Substitutions in a nanobody against an archaeal 8-oxo-dGTP diphosphatase

The target was 8-oxo-dGTP diphosphatase from Candidatus Bathyarchaeota archaeon.

Target sequence: MPSTVPIPMITVAGGIIQKDDKILIAQRHRDDTHGLKWEFPGGTLKPDECGEDGVVREIMEELGIVVDVVCYYGSYTEPPLRILYYLLRYVSGEIRLTEHEQANWITKDELLDYDLLSGDLIIAQNLLSHPKNPLSR

Starting nanobody, numbered sequentially along the chain: EVQLVESGGGLVQPGGSLRLSCAASDYDFGSLDFGWYRQAPGKGREFVAAIVLGRYTGYADSVKGRFTISRDNSKNTVYLQMNSLRAEDTAVYYCAAADLDETYFEYWGQGTQVTVSS

This is the structural model for those sequences.
Amino acid sequence: MPSTVPIPMITVAGGIIQKDDKILIAQRHRDDTHGLKWEFPGGTLKPDECGEDGVVREIMEELGIVVDVVCYYGSYTEPPLRILYYLLRYVSGEIRLTEHEQANWITKDELLDYDLLSGDLIIAQNLLSHPKNPLSR
Amino acid sequence: EVQLVESGGGLVQPGGSLRLSCAASDYDFGSLDFGWYRQAPGKGREFVAAIVLGRYTGYADSVKGRFTISRDNSKNTVYLQMNSLRAEDTAVYYCAAADLDETYFEYWGQGTQVTVSS
Repeated sequence: MPSTVPIPMITVAGGIIQKDDKILIAQRHRDDTHGLKWEFPGGTLKPDECGEDGVVREIMEELGIVVDVVCYYGSYTEPPLRILYYLLRYVSGEIRLTEHEQANWITKDELLDYDLLSGDLIIAQNLLSHPKNPLSR
Repeated sequence: EVQLVESGGGLVQPGGSLRLSCAASDYDFGSLDFGWYRQAPGKGREFVAAIVLGRYTGYADSVKGRFTISRDNSKNTVYLQMNSLRAEDTAVYYCAAADLDETYFEYWGQGTQVTVSS
């Protein structure tokens, strides 16, 4: 019997949710892996689910809000995870937390004040470095 | 070192359900990734399900929609809920774990037998 077996790659979709000039970040539950770190909310795609549908579904499940997909933003890969990031627009609903400790609407300039997960940190730095960022005023 | 002990196996009829448990003896349970593998007689060990970074799950195509992996950090336990069982699900099921920064499972339990038979 082999003593080690590779972990299969798992695809996750994350949402950069825009409401006016702000974006939503959420703090992982204290009991989760990397507990209390901050992230763009999202989750694992279901079988045969595209990233756009999956991120909208996960946002509703985790936060109770309705969002529309604006576009694919980019990806981050650190095995065993591949994270697809989407720009999303807030549509309606009041945030109701089911998985996170808290969630904050912040300006993009506040992003690096938060202790972000490594993949989300890279995405946040990218958002800040682009002069034509759709999150700018 | 992580020690893993599986339980919950048994004999079940086709269409039935079982829930497997994997108790982990580890100081740092929250920093582990987990998976389930199975091995039928005369076959190699086959991936079934994984849960990584606390809650991101993946499944083999043969079990999607029927099996659910989950974890309960308060009990240091990982579960595999197996529904709509079929004869081809008959196997020894193994719990596996990996340290958070690793890309392979290196800790294994002794296995629990699941038999799906009329």

All structures and binding effects described here were computed, and none was measured.

The first design combined D33G/R55I/Y56D in the nanobody's CDR1 and CDR2, and predicted binding was much weaker. In the parent, meaning the best design so far, binder R55 formed salt bridges with target D32 and E39, while Y56 lay against target V12 and L81 and hydrogen-bonded to R28. Binder D33 only grazed target I7. The variant could not be placed reliably on the target. Losing both a charge partner and an aromatic ring was a plausible cause, although the three effects could not be separated here.

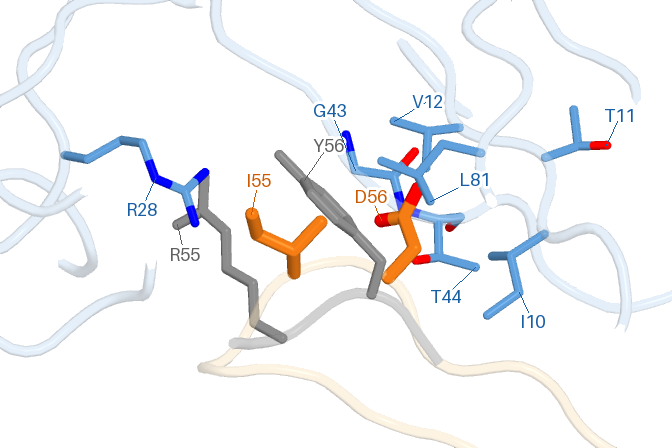
Y56D and R55I overlaid on the parent's pose near target V12, R28 and L81, with old side chains in gray, new ones in orange and target residues in blue. Each close-up shows one of several predicted models, with close polar atoms joined by dashes; some don't hold up in repeat predictions, and the text doesn't count them.

V52E/G58A/F105W, spanning CDR2 and CDR3, was strongly disfavored by the calculation. Binder V52 had rested on a hydrophobic patch of target I10, P80 and L81, with G58 at the edge of I10. Binder F105 had packed against target I7 and shared a backbone hydrogen bond with V5. No dependable pose emerged. A carboxylate on that nonpolar patch seemed a likely liability, but it was not tested alone.

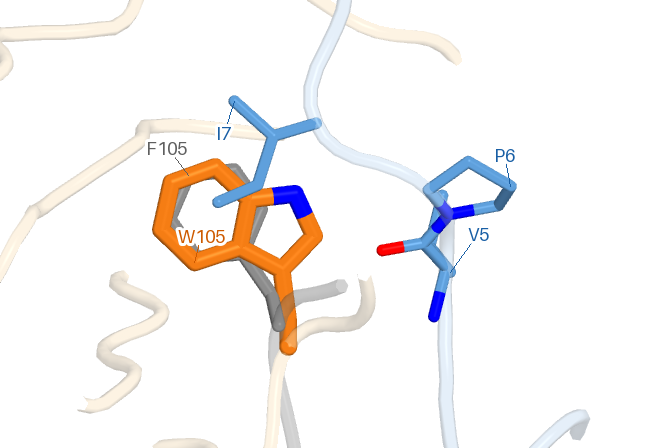
F105W superimposed on the parent's pose, with target V5, P6 and I7.

With F105I alone, predicted binding was far weaker. The variant had no well-defined binding mode. Isoleucine kept the hydrophobic character and could in principle have made the same backbone bond to target V5, so the result suggested that the surface at target I7 needed a broad, flat ring.

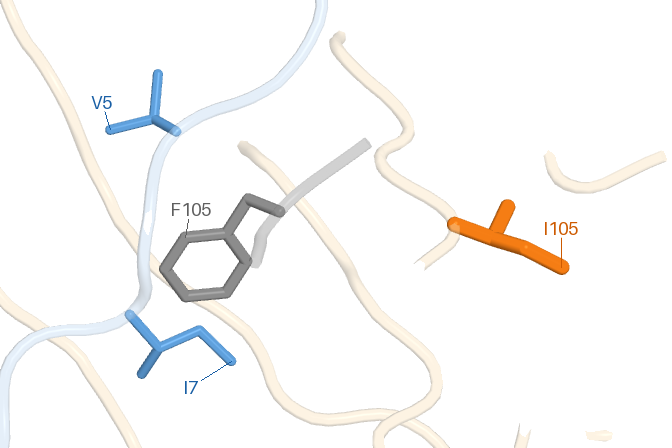
F105I laid onto the parent's pose beside target V5 and I7.

G30P, in CDR1, left predicted binding essentially unchanged and was not kept. Proline preserved the glycine's backbone hydrogen bond to target T33. Apparently the loop tolerated a much more rigid residue without gaining from it.

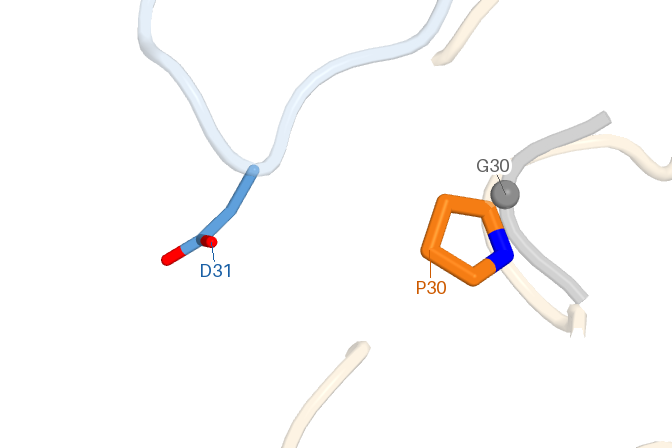
G30P beside target D31.

The calculation was similarly indifferent to E106Y in CDR3, and the parent stayed as it was. Glutamate and tyrosine both leaned on target T4, suggesting that this contact depended little on charge or aromaticity.

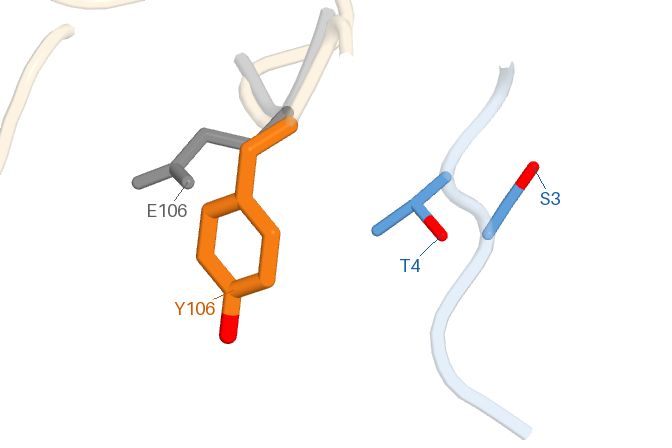
E106Y with target S3 and T4.

The CDR3 combination L100F/Y104M/F105N was heavily disfavored. In the parent, L100 contacted target T33 and H34, Y104 contacted target T4, and F105 covered target I7. The variant's placement was too uncertain to assign new contacts. Exchanging the ring at 105 for a small polar amide may have contributed, as may either accompanying substitution.

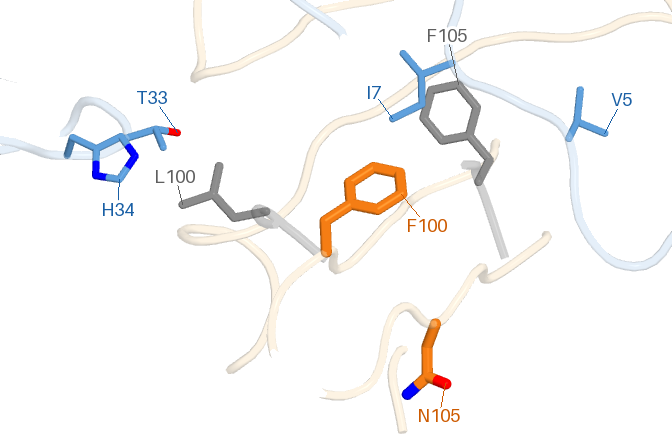
L100F and F105N overlaid on the parent's pose, with target V5, I7, T33 and H34.

R55I on its own gave weaker predicted binding, though the loss was smaller than in the first design. There was no trustworthy pose, but isoleucine could not have replaced the salt bridges to target D32 and E39. The arginine therefore seemed useful despite lying close to the like charge of target R28.

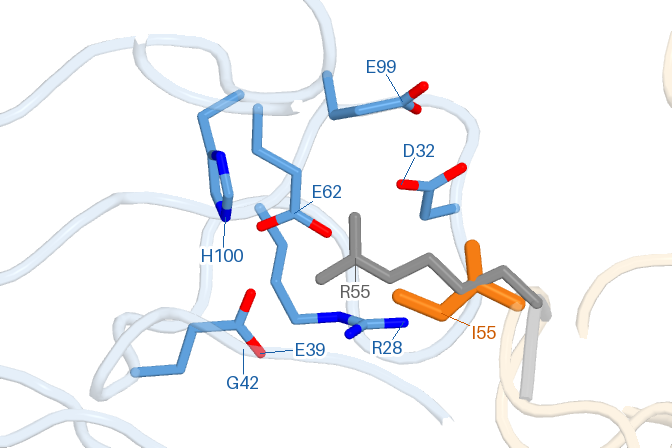
R55I among target residues including R28, D32 and E39.

G54L, at the neighboring CDR2 position, was disfavored. Leucine packed against target D32 and T33, but the surrounding hydrogen bonds were rearranged. The backbone bonds from binder positions 30 and 54 to target T33 disappeared, the backbone of binder L53 switched from target R28 to T33, and framework Y37 lost its bond to the backbone of target P6. Glycine probably allowed a loop geometry worth more than the added packing.

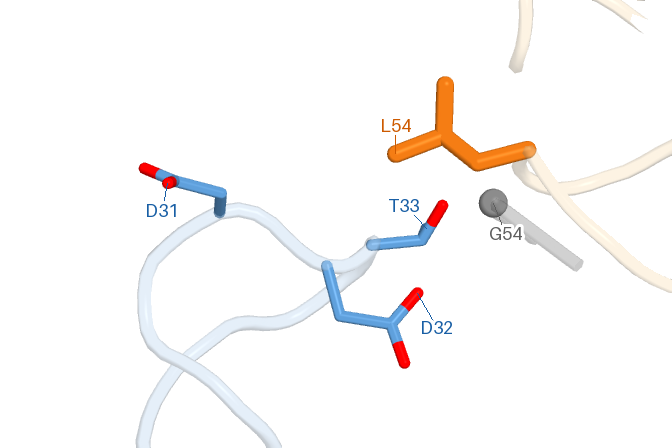
G54L next to target D31, D32 and T33.

Y56K made predicted binding much weaker. The tyrosine had offered both a ring for target V12 and L81 and a hydrogen bond to R28, whereas the lysine variant found no convincing pose. A flexible cation was presumably a poor match for a hydrophobic surface bordered by an arginine.

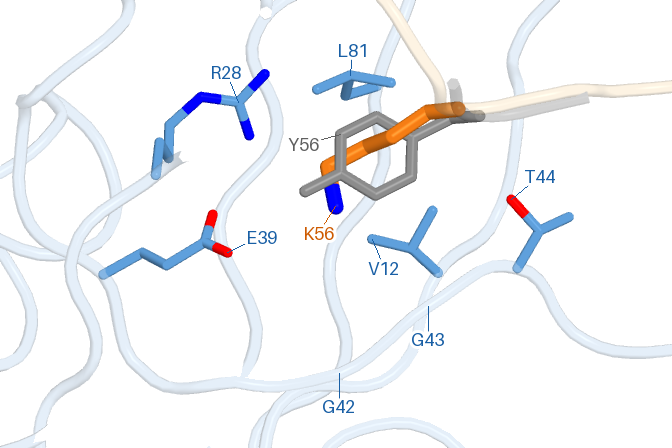
Y56K with target residues including V12, R28, E39 and L81.

The calculation strongly disfavored F105S. The complex could not be modelled with confidence, and serine had little surface to offer target I7. Together with F105I, this suggested that neither a small polar group nor a branched aliphatic one could stand in for the ring.

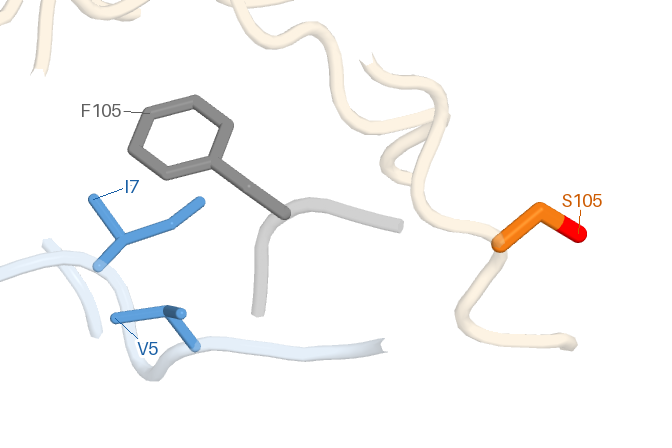
F105S placed on the parent's pose near target V5 and I7.

L53I, in CDR2, gave stronger predicted binding, and this design became the parent. Both isomers packed against target L81 and made a backbone hydrogen bond to R28, so the contacts did not explain the gain.

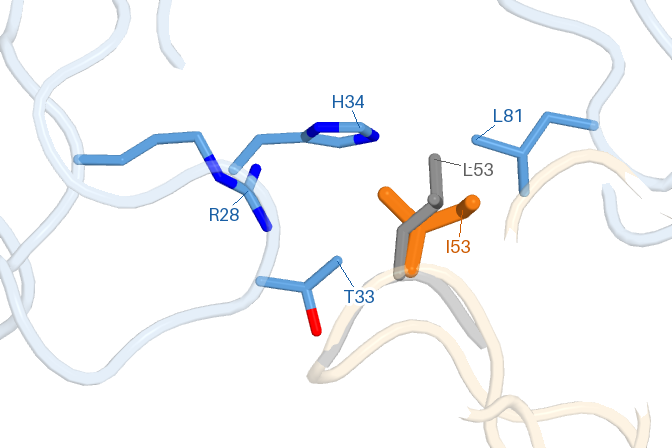
L53I surrounded by target R28, T33, H34 and L81.

On that background, I53D/E102S/F105W was favored, and all three substitutions were carried forward. Binder D53 retained the backbone bond to target R28 and the contact with L81, while adding a salt bridge to R28 and a hydrogen bond to H34. Binder W105 kept the phenylalanine's interactions and extended its packing to target V5. Binder S102 only brushed target I7 and P80, and binder V52 regained a contact with target L81 seen in the starting design.

Charge pairing at 53 and a larger ring at 105 were both reasonable explanations, but neither was isolated. The presence of F105W here also suggested that the result for V52E/G58A/F105W had owed more to its other substitutions.

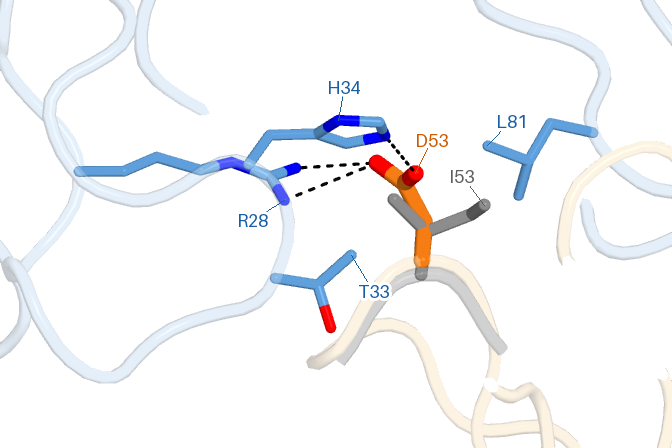
I53D with target R28, T33, H34 and L81.

Predicted binding was far weaker with Y56L than in the new parent. Leucine still reached target V12 and L81, but lost the contact with G43 and the hydrogen bond to R28. Hydrophobicity alone thus appeared insufficient where tyrosine supplied length, a flat face and a polar tip.

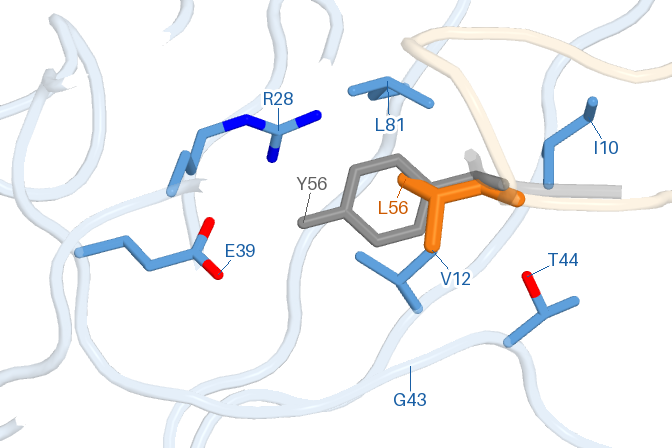
Y56L near target V12, R28, G43 and L81.

R55G was disfavored by the calculation. The salt bridge to target E39 vanished, leaving only a glancing contact with T33. Binder D53 also lost its salt bridge and backbone bond to target R28, and binder G30 lost its bond to target T33. New contacts, from binder D53 to target H34 and from the binder G54 backbone to target R28, apparently did not compensate.

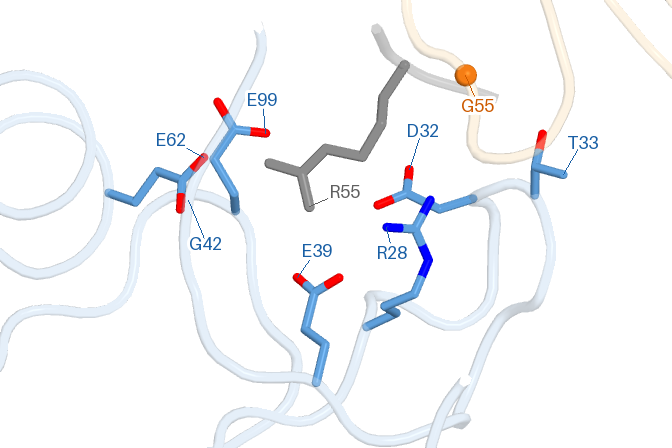
R55G with target residues including R28, D32, T33 and E39.

With R55N, predicted binding was also weaker. Asparagine scarcely reached target D32 and gave up the salt bridge to E39. Hydrophobic, minimal and neutral polar replacements had now all fallen short, pointing to a need for arginine's reach and positive charge.

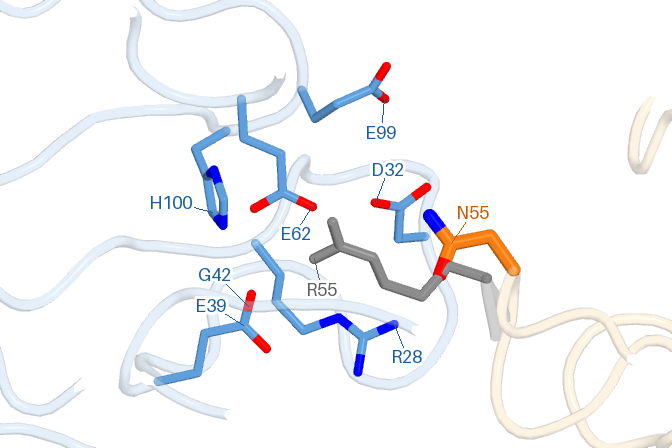
R55N in the vicinity of target R28, D32 and E39.

G30I, in CDR1, was favored and retained. Isoleucine made the same backbone hydrogen bond to target T33 as glycine, and as proline had on the earlier parent. No new contact accounted for the improvement.

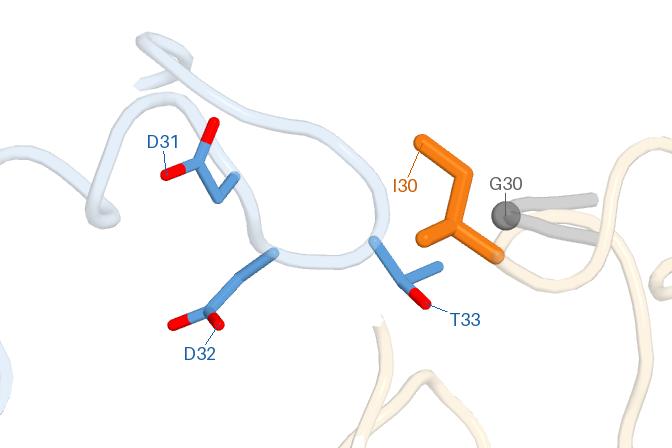
G30I alongside target D31, D32 and T33.

The best design overall carried G30I/L53D/E102S/F105W relative to the start. Its predicted binding was much stronger than that of the starting nanobody, and its interface was modelled with confidence.

Final sequence: EVQLVESGGGLVQPGGSLRLSCAASDYDFISLDFGWYRQAPGKGREFVAAIVDGRYTGYADSVKGRFTISRDNSKNTVYLQMNSLRAEDTAVYYCAAADLDSTYWEYWGQGTQVTVSS

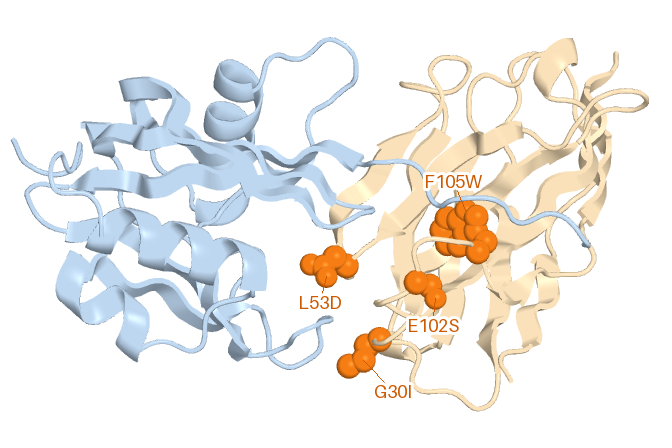
The whole final complex, with the target in pale blue, the binder in pale orange and the side chains that differ from the start as orange spheres.

For this target, the predictions favored a CDR2 that matched a mixed charged and hydrophobic surface. That meant a long, positive arginine at binder position 55 for target D32 and E39, and a tyrosine at 56 to cover target V12, G43 and L81 while bonding to R28. Less directly, the combined substitutions supported a nonpolar valine at 52 for target I10, P80 and L81, and an aspartate at 53 for target R28 and H34. Glycine was preferred to leucine at 54, and isoleucine to glycine at 30.

In CDR3, the predictions favored an aromatic ring at 105, tryptophan in the best design, lying on target V5 and I7 while the backbones of binder positions 103 and 105 paired with that N-terminal segment. The changes they argued against were removing that ring, replacing Y56 with an aliphatic or charged residue, neutralizing R55, adding bulk at 54 and, more tentatively, putting a charge at 52.